The target was a LytTR family transcriptional regulator from Emticicia, possibly a single domain of it: METKIRKPHRTHTKLLFKASENIVRLEANINYTTFILNGGKQKVMSYTLKMYDTILPHSFIRVNRSCIVNVNFIANLNFDHKTVVLKDGTEILISRRRLEAVRQNTLAVA
The first template was a nanobody: QVQLVESGGGLVQAGGSLRLSCAASGSNVEYAIMGWYRQAPGKQRELVAAIDFGGDTDYADSVKGRFTLSRDNAKNTVYLQMNSLKPEDTAVYYCNVYIRDSYWGQGTQVTVSS

Computed backbone of the complex, before any changes:
């Protein structure tokens, strides 16, 4: 059975080819994933956060159930307080179970 | 790890047609963005066409209406149908498979004679 995809999300090829410089973070919303782009624009896609966690470059790190961040836009990491602060000032909690994965995946950035 | 097999290039007269294919295998390739780039001598490599896992396509302006990219998800294979070929289309055509990273084919020569 064919899975339907909403037509407004037809920017996938351009979006994902230049992900590392254009995408700040992804947020899960009830039925959608929202891409927050560099410059503040947003794109809503009908695929799950889990699927994007599978296909995005390794610079994209899942930090909690609802958020993937691009390490290129991280301003501050605080593992004691389990927080990521992005260059746009957004603060995001790192889930306890993901702390070690986040630590490992951010070593190459430091 | 992703492996690519390209085929279909060659020599063709202007106005003719060729069909390129690229088959991908490896982890999670069903979610890859796949497509074709080309590079003519002395030029930078440029996007020709790309298709995502949902079937959305993107074409360079210079090939719109002449080239059609399609995808067989069961075989993880993309096909570039190139019609109304011009000498300006002469280049090495490279398959690109993007999933986490870009994977590139070895390139296949397309030569369009006048």
């Amino acid at each position: 059975m064919e899975t339907k995809i909403r037509k407004p999300h037809r920017t996938h090829t351009k979006l994902l080819f230049k992900a590392s410089e254009n995408i700040v973070r992804l947020e899960a919303n009830i039925n959608y994933t929202t891409f927050i782009l560099n410059g503040g624009k947003q794109k809503v896609m009908s695929y799950t956060l889990k699927m994007y966690d599978t296909i995005l470059p390794h610079s994209f790190i899942r930090v909690n159930r609802s958020c993937i961040v691009n390490v290129n836009f991280i301003a501050n990491l605080n593992f004691d307080h389990k927080t990521v602060v992005l260059k746009d000032g957004t603060e995001i909690l790192i889930s306890r179970r993901r702390l070690e994965a986040v630590r490992q995946n951010t070593l190459a950035v430091a | 790890q992703v492996q690519l097999v390209e085929s279909g290039g060659g020599l063709v007269q202007a106005g003719g047609s060729l069909r390129l294919s690229c088959a991908a295998s490896g982890s999670n390739v069903e979610y890859a963005i796949m497509g074709w780039y080309r590079q003519a001598p002395g030029k930078q490599r440029e996007l020709v066409a790309a298709i995502d896992f949902g079937g959305d396509t993107d074409y360079a302006d210079s090939v719109k209406g002449r080239f059609t990219l399609s995808r067989d998800n069961a075989k993880n294979t993309v096909y570039l149908q190139m019609n109304s070929l011009k000498p300006e289309d002469t280049a090495v055509y490279y398959c690109n498979v993007y999933i986490r990273d870009s994977y590139w084919g070895q390139g296949t020569q397309v030569t369009v004679s006048s």
Everything said here about structure and binding was computed, and none of it was observed in an experiment. Residues are numbered sequentially along each chain.

## Step 1: F53N + D58A

We began in CDR2 with F53N + D58A, a pair predicted to be strongly damaging, so the template stayed as it was. F53 had sat against target H12, Y47, M51 and I55, while D58 only grazed target T13 and K14. The model could not place the double variant reliably, so there were no new contacts to read. A likely reason is that small, polar asparagine cannot fill the space of a large aromatic ring, though the pair was never separated.

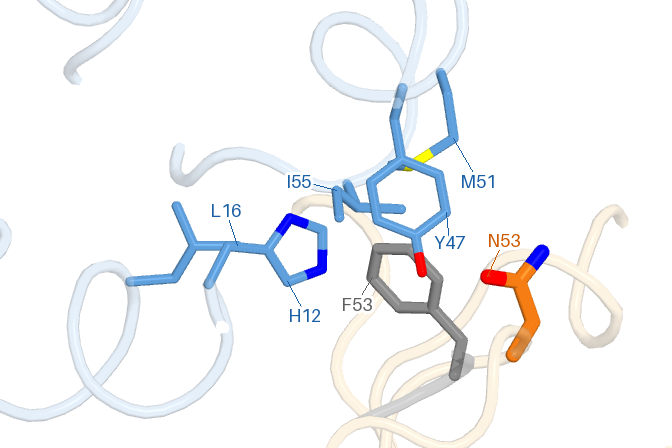
Close-up of F53N with target H12, L16, Y47, M51 and I55; the old side chain is gray, the new one orange and the target blue. The close-ups each come from a single predicted structure, whose polar contacts are dashed; the text counts only contacts that most of the models share.

## Step 2: G54D + Y98F + D101N

Next came G54D in CDR2 with Y98F + D101N in CDR3. The trio was inferior by the score, though not drastically, and it was not carried forward. D54 gained a hydrogen bond to target Y47, where G54 had made only marginal contact. F98 kept target F17 and P57 but lost Y98's contact with L16 and its hydrogen bond to the L16 backbone. Position 101 had no lasting contact either way. The loss at 98 may have outweighed the gain at 54, since phenylalanine lacks tyrosine's hydroxyl.

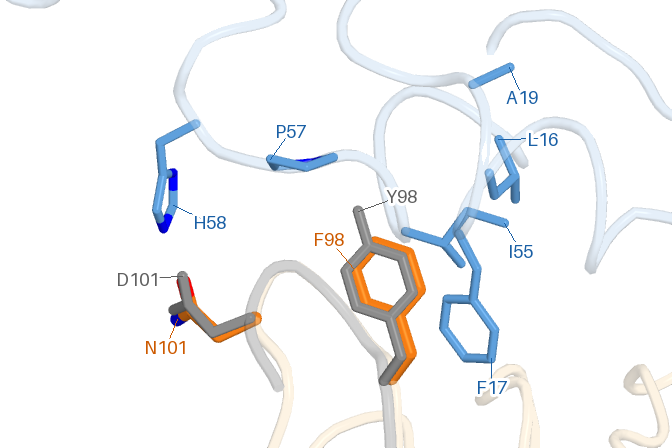
Close-up of Y98F and D101N with target L16, F17, A19, I55, P57 and H58.

## Step 3: D52E + F53N

In D52E + F53N, two neighbors in CDR2 changed together. This was predicted to be strongly damaging, and the template was unchanged. D52 had hydrogen-bonded to target H12, beside the broad contact made by F53. No reliable placement came back for the variant. Glutamate keeps the charge of aspartate but is longer, and F53N again removed an aromatic ring; either could have contributed.

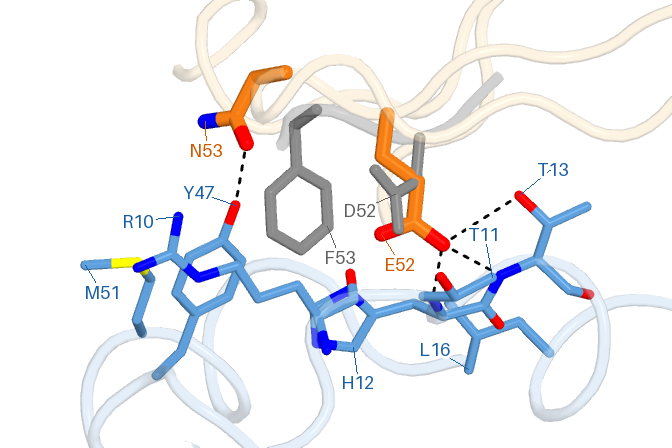
Close-up of D52E and F53N with target R10, T11, H12, T13, L16, Y47 and M51.

## Step 4: Y31E + R100Y

The replacements Y31E in CDR1 and R100Y in CDR3 were, together, far inferior by the score, and the template held. Y31 had rested on target M51 and I55. R100 had hydrogen-bonded to the backbone of target D53, T54 and L56, touched T54, I55, L56 and H58, and paired backbone to backbone with I55. The variant had no dependable pose. Plausibly, glutamate put a charge against a greasy patch while tyrosine removed a positive one.

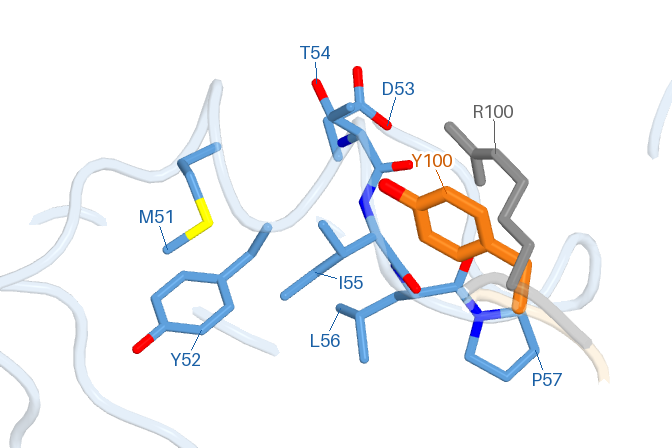
Close-up of R100Y, laid onto the earlier design's pose, with target M51, Y52, D53, T54, I55, L56 and P57.

## Step 5: I33Q + G54W

I33Q + G54W was also predicted to be strongly damaging, and neither replacement was kept. In CDR1, I33 had nestled against target T13 and L16; in CDR2, G54 had just brushed Y47. The variant could not be placed with confidence. Glutamine is polar where isoleucine was greasy, and tryptophan is far bulkier than glycine, so both are reasonable suspects.

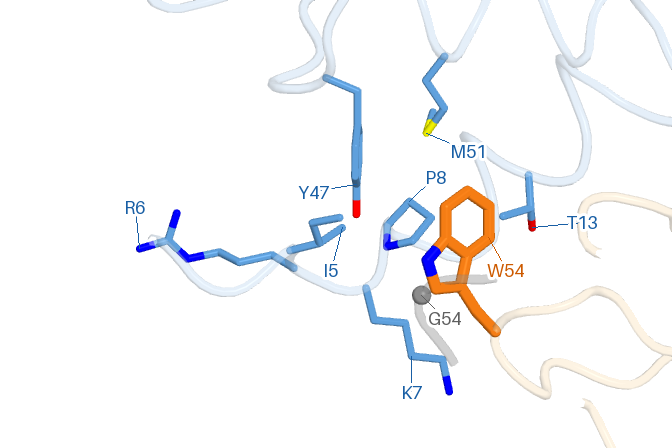
Close-up of G54W with target I5, R6, K7, P8, T13, Y47 and M51.

## Step 6: D52L + R100V

D52L + R100V swapped two charged residues for greasy ones. It proved far inferior by the score, leaving the template alone. The changes put at risk D52's hydrogen bond to target H12 and R100's network around target D53 to H58. Again the model offered no trustworthy pose. The probable reason is that neither leucine nor valine has a side chain able to form hydrogen bonds.

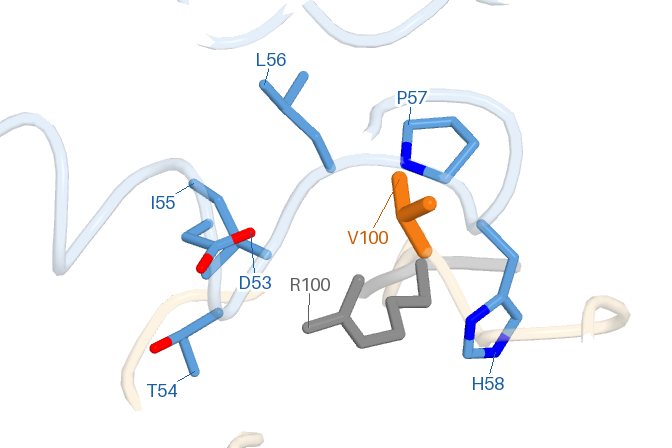
Close-up of R100V, laid onto the earlier design's pose, with target D53, T54, I55, L56, P57 and H58.

## Step 7: Y31I + I33L + F53M

Three greasy replacements followed: Y31I + I33L in CDR1 and F53M in CDR2. The set was predicted to be advantageous and became the new template. I31 touched target T54 and I55, and L33 held T13 and L16 while adding F17. M53 kept only Y47 of F53's four partners. Elsewhere, binder L47 reached target F17 and K18, D56 reached T11, and Y98 lost its contacts with L16. Flexible aliphatic side chains may simply have suited this surface better, but the set cannot be divided into individual credits.

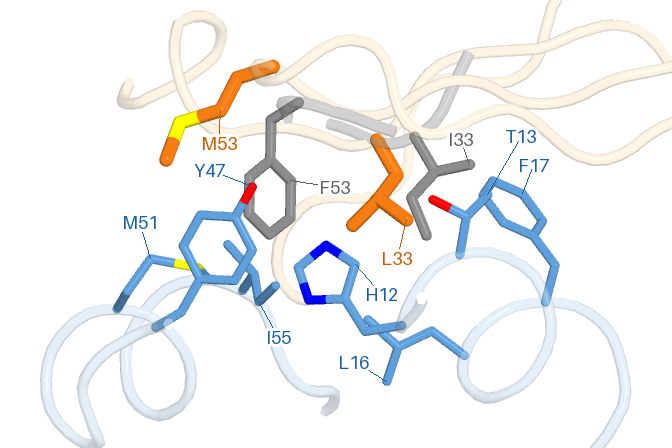
Close-up of I33L and F53M with target H12, T13, L16, F17, Y47, M51 and I55.

## Step 8: I31S + D56H + D58Q

On that template, I31S + D56H + D58Q was predicted to be strongly damaging, and all three were dropped. I31 had been lying on target T54 and I55. D56 had hydrogen-bonded to target T13 and to the backbone of H12 and T13, and D58 had formed a salt bridge with K18. No reliable pose emerged. The trio removed two negative charges facing a target stretch that carries K14 and K18, a likely though unisolated cause.

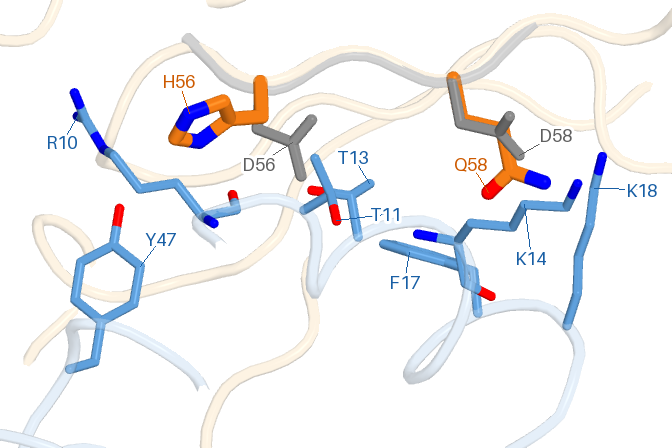
Close-up of D56H and D58Q, laid onto the earlier design's pose, with target R10, T11, T13, K14, F17, K18 and Y47.

## Step 9: D52G + Y98Q

D52G + Y98Q was superior by the score and became the template. D52 had by now hydrogen-bonded to both target H12 and Y47; G52 gave that up, and its backbone hydrogen-bonded to T13 instead. Q98 met target F17, where Y98 had touched P57. Away from the edits, R100 gained a salt bridge with target D53 and D101 a hydrogen bond to H58, while L33 lost T13 and R100 lost T54. The new polar contacts in CDR3 may have compensated for the loss at 52.

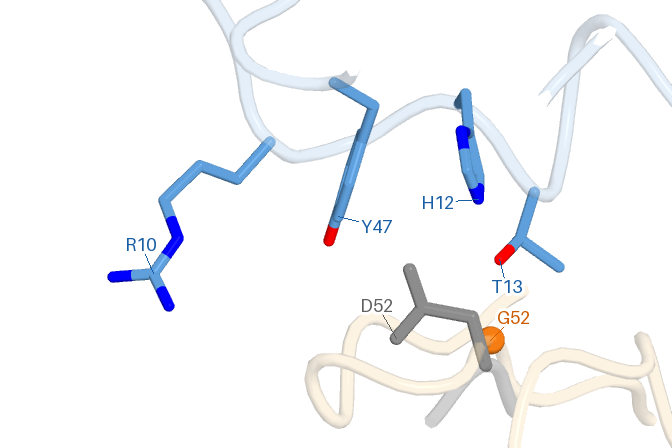
Close-up of D52G with target R10, H12, T13 and Y47.

## Step 10: L33T + R100G

L33T + R100G was predicted to be strongly damaging, so it went no further. L33 had covered target L16 and F17. R100 had held the backbone of D53 and L56, the charge of D53, and H58. The variant lacked a dependable pose. Glycine has no side chain to replace arginine's contacts, and threonine is less greasy than leucine, so the combined loss is easy to rationalize.

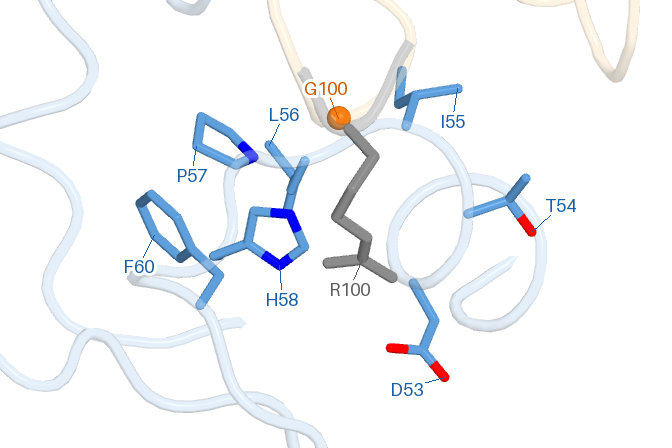
Close-up of R100G, laid onto the earlier design's pose, with target D53, T54, I55, L56, P57, H58 and F60.

## Step 11: G52D + Q98K

G52D + Q98K returned aspartate to position 52 and put lysine at 98. The pair was predicted to be advantageous and was carried forward. D52 again hydrogen-bonded to target H12 and Y47, while K98 stayed on F17 as Q98 had. L33 added target I55, M53 added M51, and D56 exchanged T11 for R10 and lost its hydrogen bond to the H12 backbone. D58 lost its contact with K18. The regained polar contacts of D52 are a likely benefit, but K98 shares the credit.

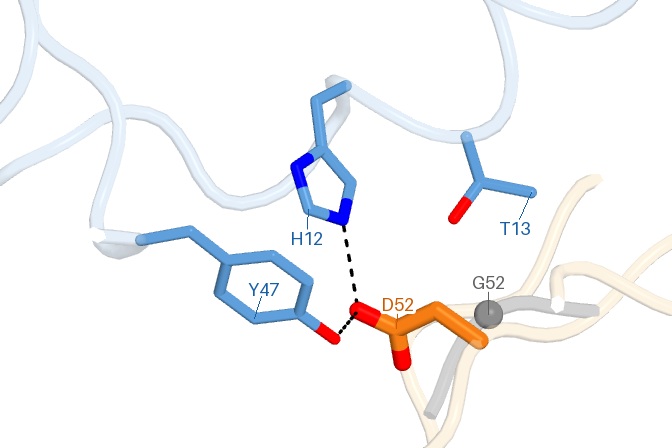
Close-up of G52D with target H12, T13 and Y47.

## Step 12: L33V + M53F

L33V + M53F was far inferior by the score, and the template stayed. This time the pose was readable. V33 kept target F17 but lost L16 and I55, which fits its smaller side chain. F53 held Y47 and M51 and even gained H12. D58 formed a salt bridge with K14, while D52 lost its hydrogen bond to Y47. These mixed changes do not fully explain so large a drop.

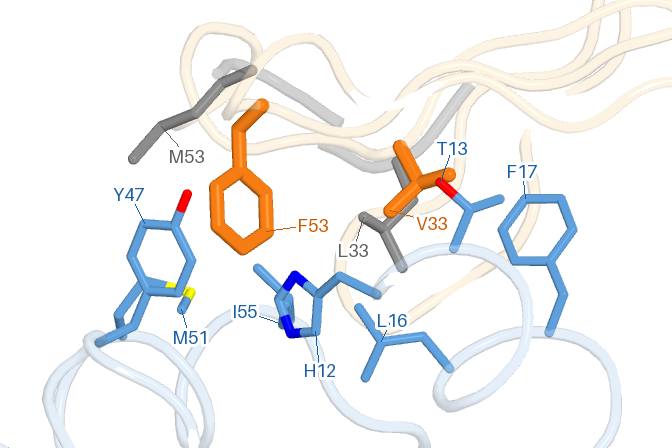
Close-up of M53F and L33V with target H12, T13, L16, F17, Y47, M51 and I55.

## Step 13: D58T + S102D

D58T in CDR2 and S102D in CDR3 were superior by the score, and both entered the template. T58 traded the salt bridge with target K18 for a hydrogen bond and touched T13 as well as K14. Position 102 had no lasting target contact before or after. D56 regained T11 and the H12 backbone and added contact with T13, while M53 lost M51. Threonine's small, polar side chain may fit this spot well, although S102D was never tested apart.

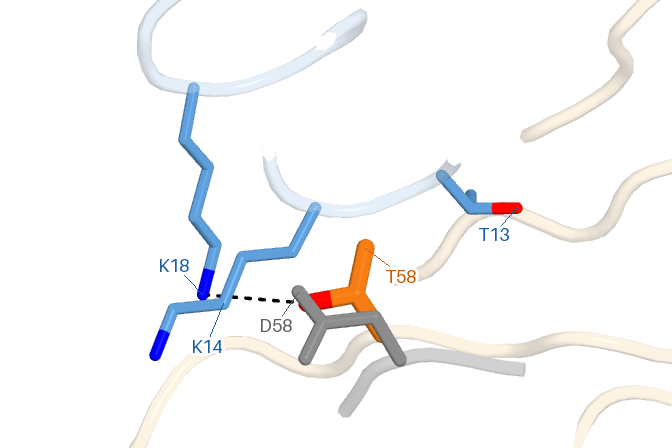
Close-up of D58T with target T13, K14 and K18.

## Step 14: I31Y + T58D

I31Y + T58D brought back two earlier residues and was predicted to be damaging, though not severely, so the template was retained. Y31 made only faint contact with target M51 and I55, where I31 had lain on T54 and I55. D58 recovered its salt bridge with K18 but lost T13, and the backbone hydrogen bond from binder Y59 to K18 disappeared. The salt bridge evidently did not make up for the other changes.

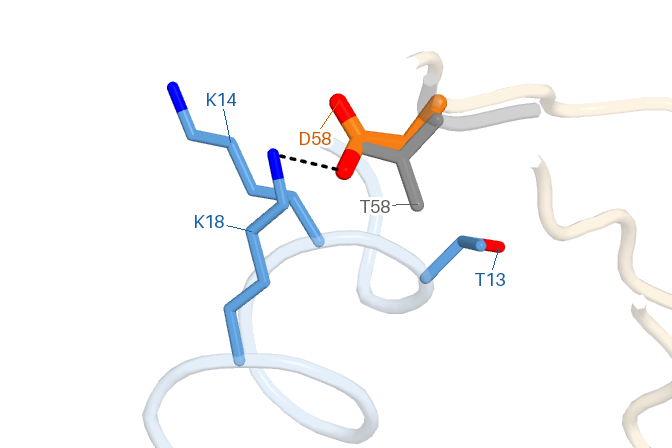
Close-up of T58D with target T13, K14 and K18.

## Step 15: D52N + D56H

D52N + D56H was predicted to be strongly damaging, and the template did not change. D52 had bonded to target H12 and Y47, and D56 to T13 and the backbone of H12 and T13. The model found no reliable placement. Both replacements removed the negative charge of an aspartate, which may matter beside target R10 and H12.

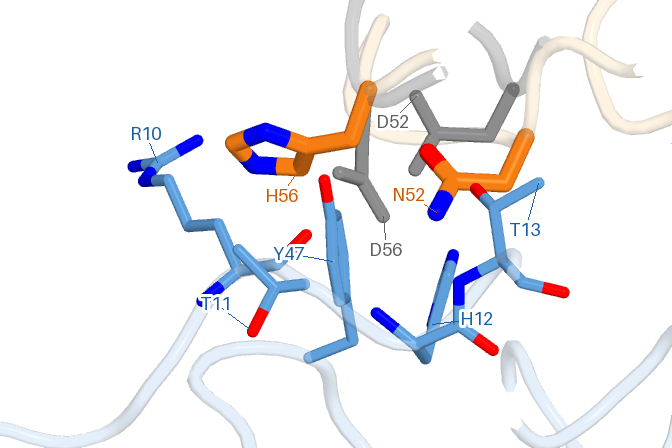
Close-up of D56H and D52N, laid onto the earlier design's pose, with target R10, T11, H12, T13 and Y47.

## Step 16: L33Y + D56Y + K98V

L33Y + D56Y + K98V came out far inferior by the score, and none was adopted. L33 had touched target L16, F17 and I55; D56 had carried its hydrogen bonds to H12 and T13; K98 had rested on F17. No confident placement resulted. Tyrosine is much bulkier than either residue it replaced, so crowding is plausible, but the three effects cannot be separated.

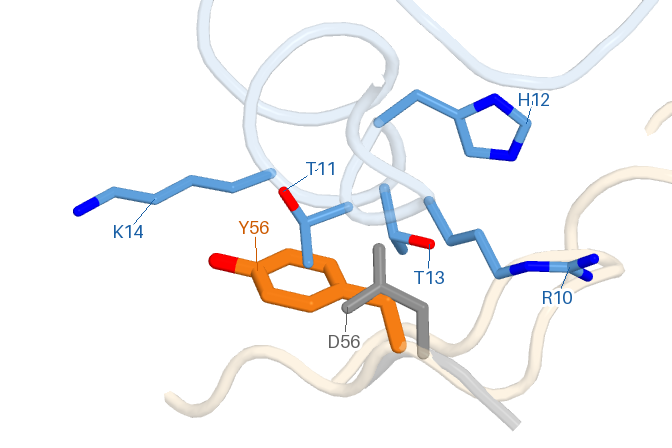
Close-up of D56Y, laid onto the earlier design's pose, with target R10, T11, H12, T13 and K14.

## Step 17: L33V + R100K

L33V + R100K was predicted to be strongly damaging, leaving the template in place. V33 again kept target F17 and lost L16 and I55. K100 preserved nearly everything R100 had done, including its hydrogen bonds to the backbone of D53 and L56, but not the salt bridge with D53. Lysine carries the same charge in a different shape, which may be why that link failed; the contacts alone hardly account for the size of the drop.

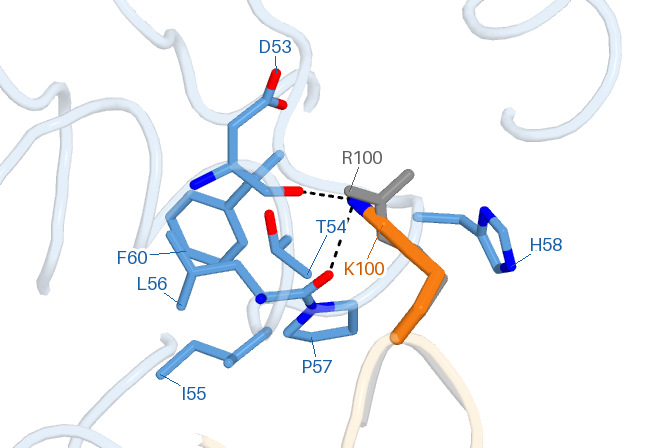
Close-up of R100K with target D53, T54, I55, L56, P57, H58 and F60.

## Step 18: A50M + I99T + R100T

A50M + I99T + R100T was predicted to be strongly damaging and was not adopted. A50 had touched target F17, I99 had covered T54 and I55, and R100 had kept its network from D53 to H58. The variant could not be placed reliably. Losing arginine's charge and isoleucine's greasy surface together offers a reasonable explanation, with methionine's extra bulk a further possibility.

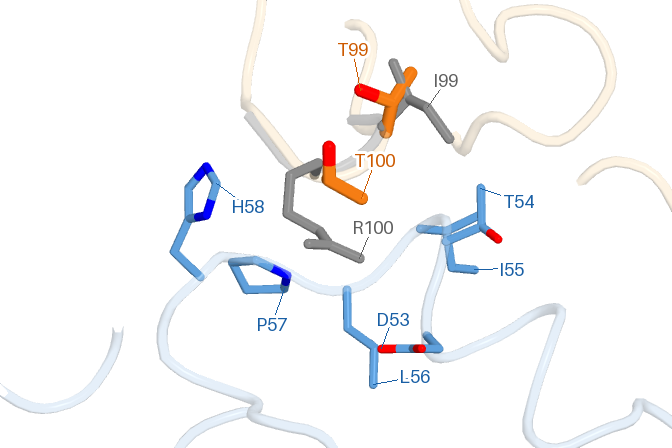
Close-up of R100T and I99T, laid onto the earlier design's pose, with target D53, T54, I55, L56, P57 and H58.

## The best design and what this target wants

The template from step 13 remained the best, and was predicted to be far superior to the starting nanobody. It carries Y31I + I33L + F53M + D58T + Y98K + S102D: QVQLVESGGGLVQAGGSLRLSCAASGSNVEIALMGWYRQAPGKQRELVAAIDMGGDTTYADSVKGRFTLSRDNAKNTVYLQMNSLKPEDTAVYYCNVKIRDDYWGQGTQVTVSS

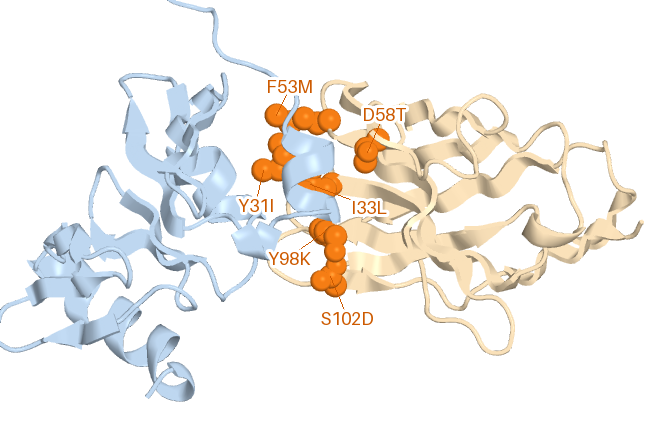
The whole final complex, with the target pale blue, the binder pale orange and the side chains that differ from the start shown as orange spheres.

The predictions favor a greasy center flanked by polar anchors. Binder positions 31 and 33 face target L16, F17, T54 and I55, and did best as isoleucine and leucine. Polar replacements there always came with large predicted losses, and so did valine or tyrosine at 33, though always alongside other edits. Position 53 favored methionine within a set, and asparagine fared badly there twice.

In CDR2, aspartate at 56 is the residue to keep for target H12 and T13. Aspartate also looks best at 52, although glycine was tolerated there in one successful pair. Threonine suits 58, near K14 and K18. At 98, glutamine and then lysine appeared in improved designs, both touching F17.

In CDR3, R100 is the anchor to protect: all five replacements, lysine included, sat in strongly damaging combinations. I99 deserves similar caution on thinner evidence. The predictions advise against bulk at 54 and against removing charge at 56 or 100. Because nearly every step changed several residues at once, these remain leanings rather than proven rules.